The target is a DUF2067 domain-containing protein from Thermofilum: MKTSVKGVVLTFNFGSSAEALKFIEVLSKKVGRGAILGEIKGNKVKVFVPFSENYRKTVREIKLIYFELHSGADYRPKRFEISTVLSASNLKVAIPVQALVDALRLEGYEARLEGNHLVTNAKFQHLAELAEKISERYEEAARQRLAAPLRRLVAVVATHMNTSISDAIDLLQKLGFIESKNSELVLRFRPEDIMNKLRDFY

The starting binder is a nanobody of 114 residues: DVQLQESGGGLVQAGGSLRLSCAASGSSIDKFLVGWWRQAPGKEREFVARIWNPRNTNLADSVKGRFTISIDSAENTLALQMNRLKPEDTAVYYCFALSLDRYWGQGTQVTVSS

Predicted complex (target, then binder):
């Protein structure tokens, strides 16, 4: 039985226990499992970092996470588990994760998928809020007779423009990205090409 | 194949108003997403406002509540009503029309003095 392990203890203060819990959750996901021990006491978090050849890097990363959660401004992309983002969202319906990436890119954020992570310089709260808005439009779009790529595109555009599905379709037709064939709406270009053109316009 | 011509710019004192107009020829303005960009000296172009039907307008945060964008289909014109002007609104204002291609006007100068 081990009686002690040497290391450093970091103490962080928060405005609420909910913020403290969120910090612990973020730490457990970003700083290797088993590399640190976190303890919540009210609105404080104590983090034990064992001495190891990487302990200074670990301490720096923990402090950066704390400052990023409180600073407001952050230009570096961060990794977010997709399941965490979606579970934090009050979704009306399930949405394709690519829709969230596309909407973020239209807003000017860096955004990409890496495995089961979303990498973006947008803040976590914004990801959850944007996913909720997309799900509302995606539910509305599901009532239309649209192929899946077009449904995703229309929902993303409607969300970005803060408009209805019908008005988003009207815009896409005016821009020449979709057309009516045999009473069906069809894409004239690949969805990624349309998204690139929309981003270039704005 | 649409031509755009801006008018209505000028010199105005802070707090004043101006109405910009953009006349379209060669095609109906209703076929496009239309709007305004502006460029101040030494700065990059800044989005101001856009519209593609009467229900759907977007304005930059810096001008919300002060500017209004509208289309007059009968006259084939786009308008930007600018109220409570500030010196920071000083710029060349460009009308644009978008479809698969991009069309720009020549610009009209707006100068807001203290």
């Amino acid at each position: 039985m081990k009686t002690s392990v040497k290391g450093v203890v970091l103490t962080f203060n928060f405005g609420s226990s909910a913020e403290a819990l969120k910090f612990i959750e973020v730490l457990s996901k970003k700083v290797g499992r088993g590399a640190i021990l976190g303890e919540i006491k009210g609105n404080k978090v104590k983090v034990f970092v064992p001495f190891s050849e990487n302990y200074r890097k670990t301490v720096r990363e923990i402090k950066l996470i704390y400052f990023e959660l409180h600073s407001g401004a952050d230009y570096r992309p961060k990794r977010f588990e997709i399941s965490t983002v979606l579970s934090a969202s009050n979704l009306k319906v399930a949405i394709p994760v690519q829709a969230l990436v596309d909407a973020l890119r239209l807003e000017g954020y860096e955004a990409r998928l890496e495995g089961n992570h979303l990498v973006t310089n947008a803040k976590f709260q914004h990801l959850a809020e944007l996913a909720e808005k997309i799900s509302e439009r995606y539910e509305e779009a599901a009532r239309q007779r649209l192929a899946a790529p077009l449904r995703r595109l229309v929902a993303v555009v409607a969300t970005h423009m803060n408009t209805s599905i019908s008005d988003a379709i009207d815009l896409l037709q005016k821009l020449g990205f979709i057309e009516s064939k045999n009473s069906e709406l069809v894409l004239r270009f690949r969805p990624e090409d349309i998204m690139n053109k929309l981003r270039d316009f704005y | 194949d649409v031509q755009l011509q801006e008018s209505g710019g000028g010199l105005v004192q802070a707090g004043g108003s101006l109405r910009l107009s953009c006349a379209a020829s060669g095609s109906s303005i209703d076929k496009f997403l239309v709007g305004w960009w502006r460029q101040a000296p030494g700065k990059e172009r800044e989005f101001v406002a856009r519209i593609w039907n009467p229900r759907n307008t977007n304005l930059a945060d810096s001008v919300k509540g002060r500017f209004t964008i509208s289309i007059d289909s009968a006259e084939n014109t786009l308008a930007l009503q600018m109220n409570r002007l500030k010196p920071e609104d000083t710029a060349v204002y460009y009308c644009f029309a978008l479809s698969l291609d991009r069309y720009w006007g020549q610009g009209t100068q707006v100068t807001v003095s203290s």

The site lies toward the target's C-terminus. It combines hydrophobic side chains, including M161, L171, L175, F177, F189 and Y202, with charged ones such as D167, K174, K197 and D200. Numbering runs sequentially along each chain and follows no antibody scheme.

All structures here are modelled, and each outcome reflects a computed assessment of the interface rather than a measured affinity. Every swap is made in the binder, and each trial is compared with the reference, the best design so far.

Trial 1. What happens with L33H and R55T? In the starting design, L33 in CDR1 rests against target L171, and R55 in CDR2 forms a salt bridge with target D167.

Prediction: The pair is predicted to be strongly deleterious and is dropped. The variant cannot be placed reliably on the target, so its contacts are unknown. A polar histidine may suit the hydrophobic surface poorly, and threonine cannot form the salt bridge.

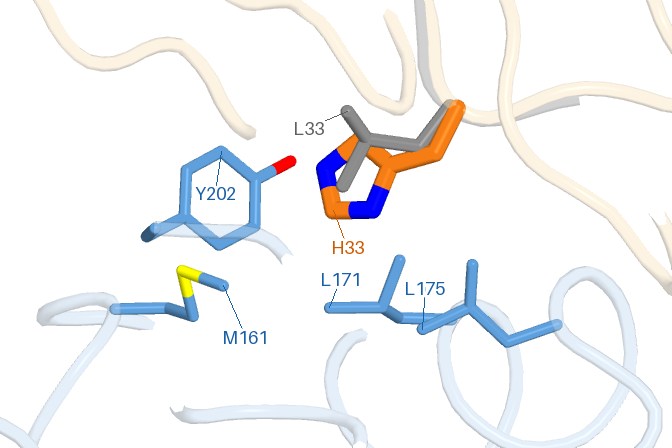
L33H is overlaid on the reference pose, with the old side chain in gray, the new one in orange and target M161, L171, L175 and Y202 in blue. Here and below, any dashes link polar atoms that lie close in one sampled model; a bond that most other predictions lack is treated as absent in the text.

Trial 2. How do F32I, S99A, L100I and R102V fare together? F32 grazes target K174, and S99 grazes target K174 and L175. In CDR3, L100 lies against target G176, F177 and F189 and shares a backbone hydrogen bond with L175, while R102 hydrogen-bonds to the backbone of target D200.

Prediction: Predicted binding is greatly reduced, with no dependable pose, and the reference stands. Valine cannot replace arginine's side-chain hydrogen bond, which is one possible cause among four simultaneous changes.

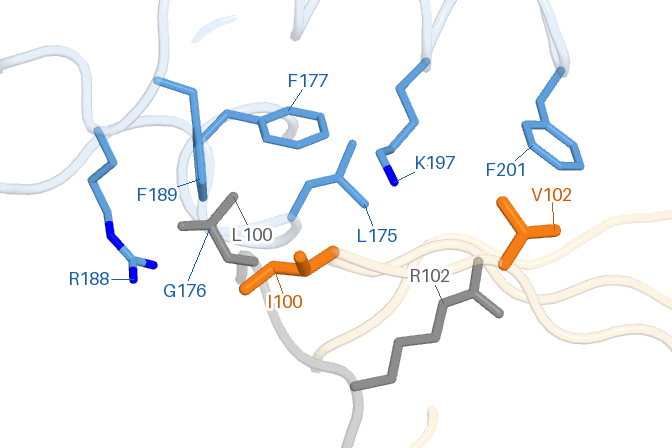
L100I and R102V are shown with target L175, G176, F177, F189 and F201.

Trial 3. What follows from N58D and S99K? N58 in CDR2 hydrogen-bonds to the backbone of target M161, and S99 only brushes target K174 and L175.

Prediction: Predicted binding is reduced, so neither swap is kept. The binder shifts, with D58 forming a salt bridge to target K41 and K99 lying against target K174 and L175. The framework picks up target K2, L37 and E39, while L100 loses target G176. Aspartate lacks asparagine's hydrogen-bond donor, and the new contacts apparently fail to repay the disruption.

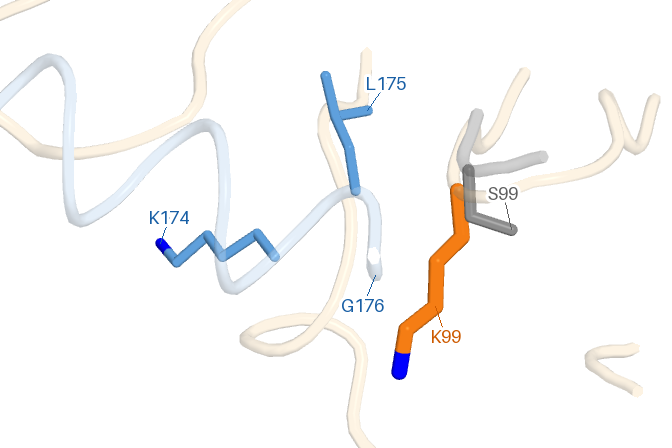
S99K appears beside target K174, L175 and G176, with the old binder overlaid on the new pose.

Trial 4. What do W52Y and S99A do? W52 in CDR2 sits against target M161, T163 and L171, and hydrogen-bonds to the backbone of target D167. Its own backbone bonds to target K174. S99 makes only glancing contact.

Prediction: These swaps are predicted to be strongly deleterious and are discarded. No reliable pose emerges. Tyrosine's smaller ring may not cover the surface that tryptophan spans, although S99A could also contribute.

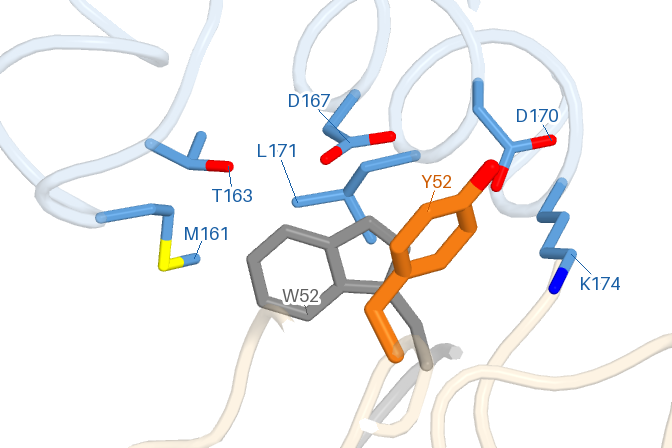
W52Y is overlaid on the reference pose among target M161, T163, D167, L171 and K174.

Trial 5. How does the design respond to F32W and N53D? F32 lightly touches target K174, and N53 skims target D167, D170 and K174.

Prediction: Predicted binding is greatly improved, and this variant becomes the reference. W32 only grazes target K174 and L175, and D53 has no lasting contact, but the pose shifts. Framework W37 now meets target D200 and Y202, while R50 leaves target Y202 and gains a salt bridge with target D200. W52 loses its hydrogen bond to target D167, and N56 its packing there. The benefit seems indirect: perhaps D53 is repelled by the target's acidic D167 and D170, encouraging the new orientation. Neither swap is tested alone.

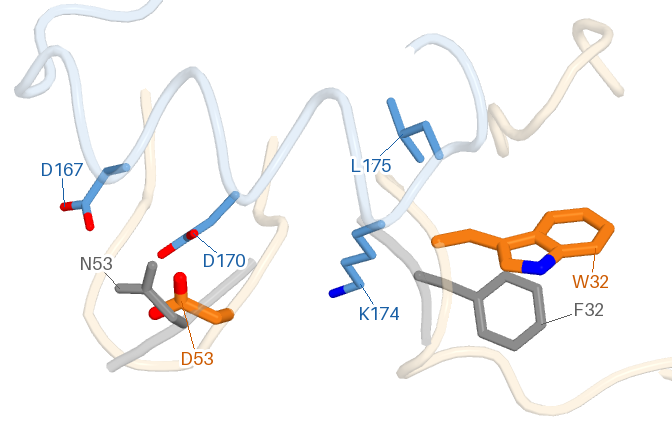
N53D and F32W are shown with target D167, D170, K174 and L175.

Trial 6. What comes of L33Y and F96S? L33 now nestles against target L171 and L175, whereas F96 has no consistent target contact.

Prediction: Predicted binding is sharply reduced, no trustworthy pose is found, and the reference stays. Tyrosine may be too bulky or polar for the space beside the two target leucines. Losing the ring at position 96 could also weaken support for CDR3.

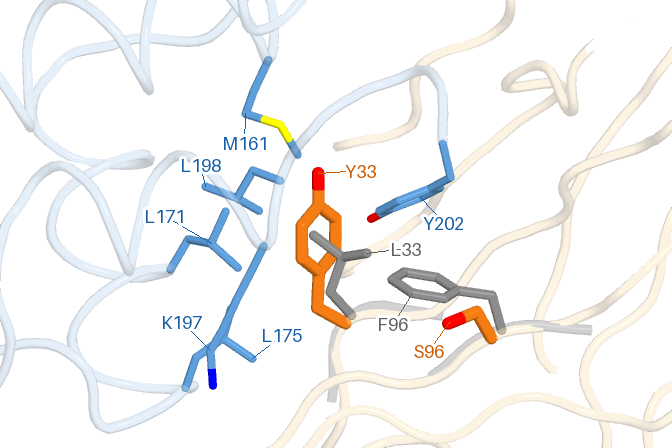
L33Y and F96S are overlaid on the reference pose near target M161, L171, L175, L198 and Y202.

Trial 7. What is the effect of N58D with R102K? N58 touches target M161 and hydrogen-bonds to its backbone. R102 lies against target Y202 and hydrogen-bonds to it.

Prediction: The combination is predicted to be strongly deleterious and is set aside. D58 keeps only faint contact with target M161, and K102 just reaches target D200. Binder L33 moves from target L171 and L175 to M161, and L98 also loses target L175. Removing the two residues' hydrogen bonds may unsettle the hydrophobic packing, though the swaps' roles cannot be separated here.

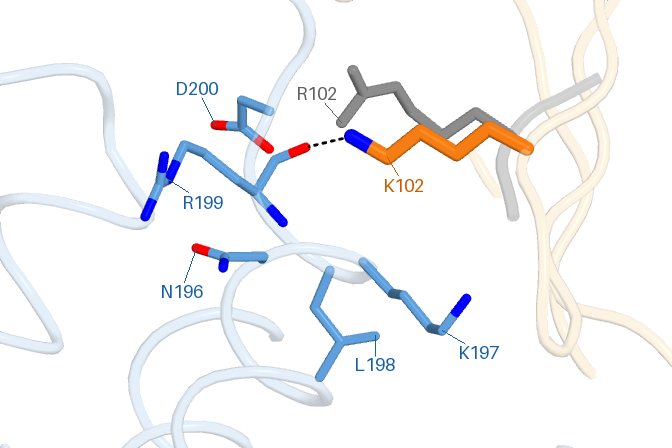
R102K appears near target K197, L198, R199 and D200, with the old binder overlaid on the new pose.

Trial 8. How do L33V, F96R, S99V and R102Y work out? L33 contacts target L171 and L175, F96 has no regular partner, S99 brushes target L175 and F177, and R102 bonds to target Y202.

Prediction: Predicted binding is greatly reduced, leaving the reference in place. Without a reliable pose, the cause is uncertain. Valine may be too short at position 33, or the new charge at 96 may disturb the base of CDR3.

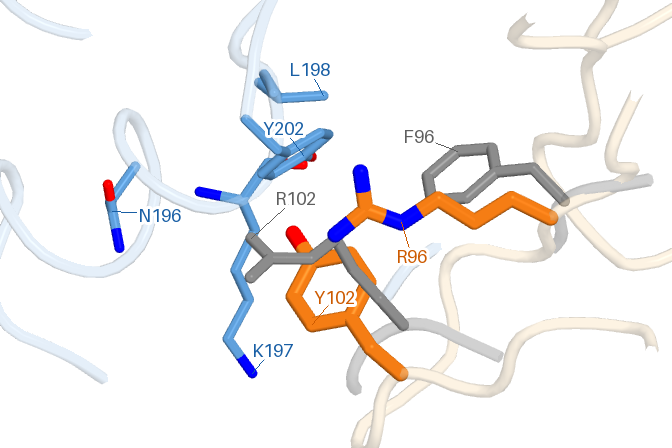
R102Y and F96R are overlaid on the reference pose beside target N196, K197, L198 and Y202.

Trial 9. What happens with D101G and R102S? D101 forms a salt bridge with target K197, and R102 packs and hydrogen-bonds with target Y202.

Prediction: A strongly deleterious effect is predicted, and both swaps are dropped. Neither new residue holds a target contact. In the shifted pose, L33 trades target L171 and L175 for M161, and W37 loses target D200, while N56 gains packing with target D167 and F96 with target F201. The small replacements probably leave this end of CDR3 unanchored, and glycine may add flexibility.

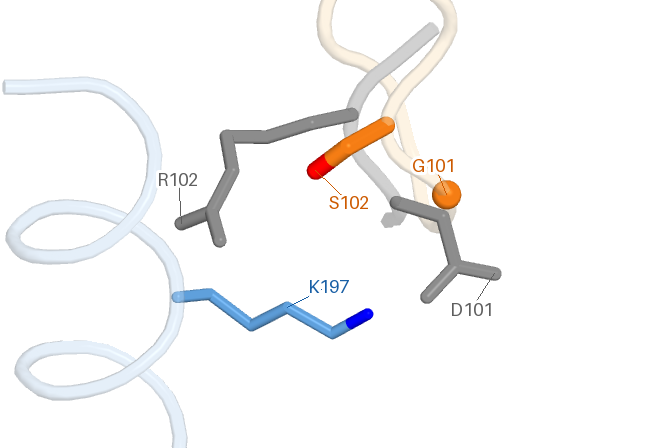
R102S and D101G are shown with target K197, the old binder overlaid on the new pose.

Trial 10. What do D30E, K31Q, L100F and D101F bring? The backbone of D30 bonds to target K174, and K31 skims target K174 and L175. L100 sits against target G176, F177 and F189. Target K197 bonds to the L100 backbone and pairs with D101.

Prediction: Predicted binding is much reduced, with no credible placement, so the reference holds. A rigid phenylalanine may crowd the space at position 100, and another at 101 removes the salt bridge.

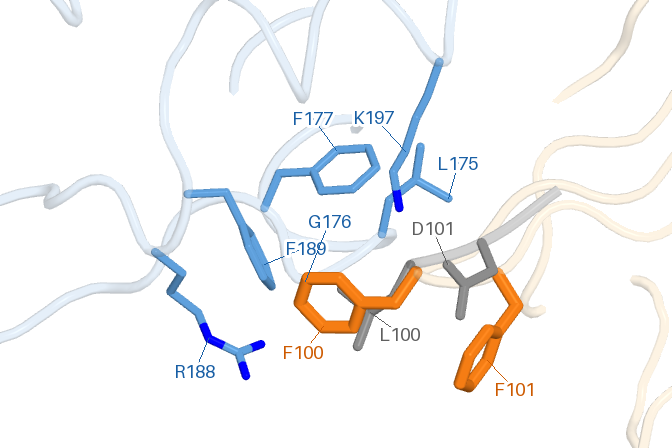
L100F and D101F are overlaid on the reference pose near target G176, F177, F189 and K197.

Trial 11. How does the design fare with D30V, W32F, R55D and L100I? D30 bonds through its backbone to target K174, W32 grazes target K174 and L175, and R55 no longer has a steady partner. L100 contacts target G176, F177 and F189, with a backbone bond to K197.

Prediction: The set is predicted to be beneficial and becomes the reference. All four positions keep the same contact pattern, and D101 loses its salt bridge to target K197, so the contacts do not explain the gain. Isoleucine is evidently tolerated at 100 in this setting, and the bond at 30 survives, as expected for one made by the backbone.

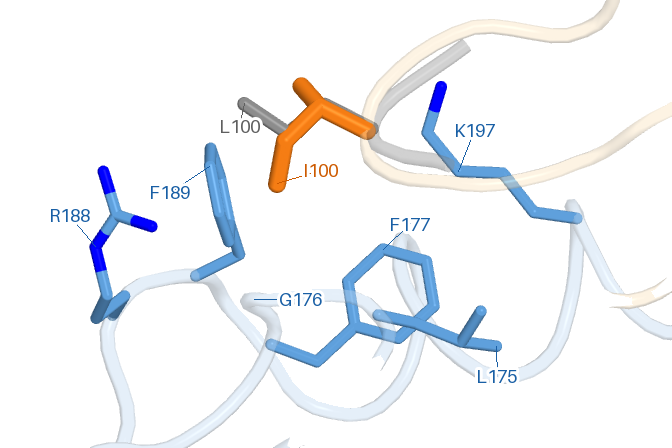
L100I is shown among target L175, G176, F177, R188, F189 and K197.

Trial 12. What results from V30E and R102W? The V30 backbone bonds to target K174. R102 packs and hydrogen-bonds with target Y202, but sits near the like charge of target K197.

Prediction: Predicted binding is reduced, and the swaps are not retained. E30 preserves the backbone bond, and W102 lies against target K197 and Y202 without the hydrogen bond. L33 loses target L171, and L98 loses target L198, suggesting that the bulky ring is accommodated at the expense of packing elsewhere.

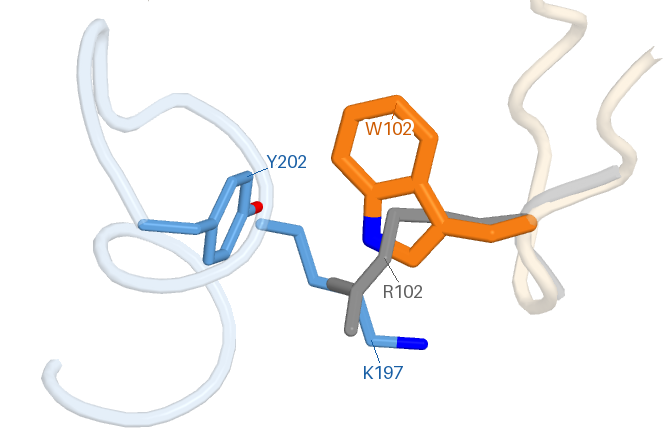
R102W appears beside target K197 and Y202, with the old binder overlaid on the new pose.

Trial 13. What is the effect of T57S with R102K? T57 has no persistent target contact, while R102 still bonds to target Y202 close to target K197.

Prediction: Predicted binding is improved, and both swaps enter the reference. K102 stays against target Y202 without the hydrogen bond, and its nearby like charge is now target R199. N58 loses its packing with target M161 but keeps its hydrogen bond. These contacts offer no clear reason for the gain. Since R102K also appears in trial 7, suspicion there falls on N58D, although the backgrounds differ.

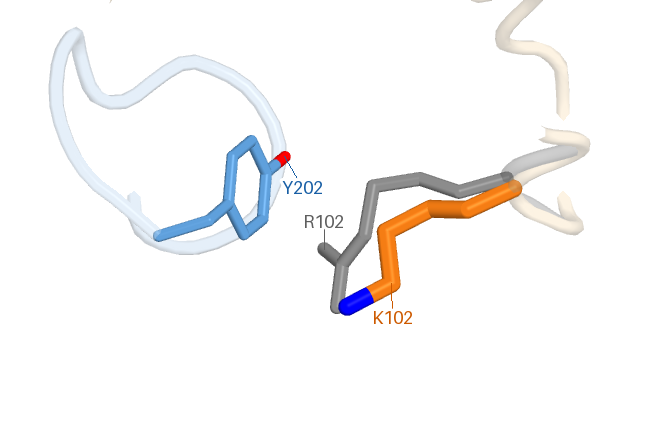
R102K is shown with target Y202, the old binder overlaid on the new pose.

Trial 14. What follows from L33F and N58L? L33 rests on target L171 and L175, and N58 hydrogen-bonds to the backbone of target M161.

Prediction: The pair is predicted to be strongly deleterious, yields no dependable pose and is dropped. Phenylalanine is hydrophobic but may have an unsuitable shape for position 33, and a leucine side chain at 58 cannot hydrogen-bond.

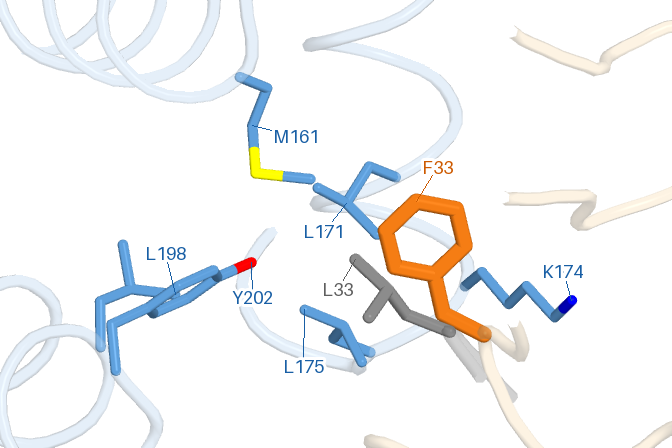
L33F is shown among target M161, L171, K174, L175, L198 and Y202.

Trial 15. How do R50M and I100F fare? R50 hydrogen-bonds to target H160, lies along M161 and forms a salt bridge with D200. I100 contacts target G176 and F189, and its backbone bonds to target L175 and K197.

Prediction: Predicted binding is greatly reduced, and the reference stands. The variant has no reliable pose. Methionine cannot reproduce arginine's polar interactions, and phenylalanine may again fit poorly at 100.

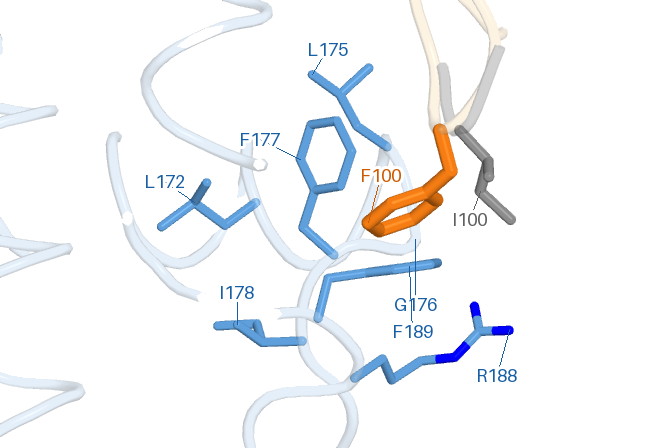
I100F is overlaid on the reference pose near target L175, G176, F177, R188 and F189.

The best design overall comes from trial 13: DVQLQESGGGLVQAGGSLRLSCAASGSSIVKFLVGWWRQAPGKEREFVARIWDPDNSNLADSVKGRFTISIDSAENTLALQMNRLKPEDTAVYYCFALSIDKYWGQGTQVTVSS

It carries D30V, N53D, R55D, T57S, L100I and R102K, with F32 restored. Its predicted binding is greatly improved over the start, and its interface is modelled with confidence.

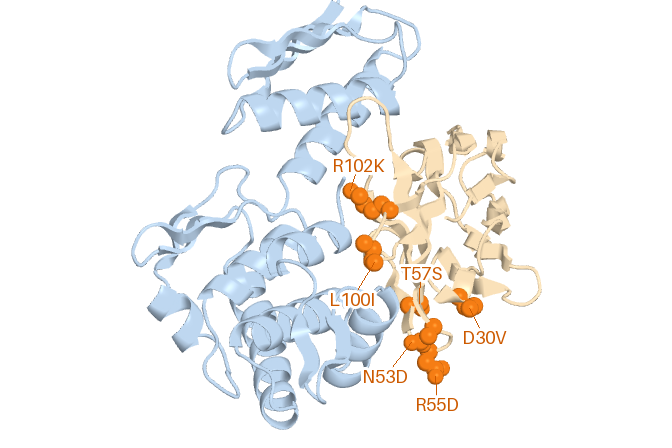
The whole final complex shows the target in pale blue, the binder in pale orange and the side chains that differ from the start as orange spheres.

Against this target, the predictions favor a closely fitted hydrophobic center: binder L33 on target L171 and L175, W52 on target M161 and L171, and leucine or isoleucine at 100 against target G176 and F189. Around it, they favor arginine at 50 to reach target H160 and D200, asparagine at 58 to bond with the backbone of target M161, and a long, flexible lysine or arginine at 102 beside target Y202. The preferred pose also uses the framework, with binder W37, E44 to F47 and W104 meeting the target's terminal D200 to Y202. It first appears with F32W and N53D, of which only D53 remains.

The predictions disfavor designs that replace L33, R50, W52, N58 or S99, put phenylalanine at 100, or put a small or aromatic residue at 102. Each of these swaps comes with others, so their individual costs are inferred. Binder positions 30, 32 and 55, which make backbone contacts or no steady contact in the preferred pose, appear to leave more room for variation.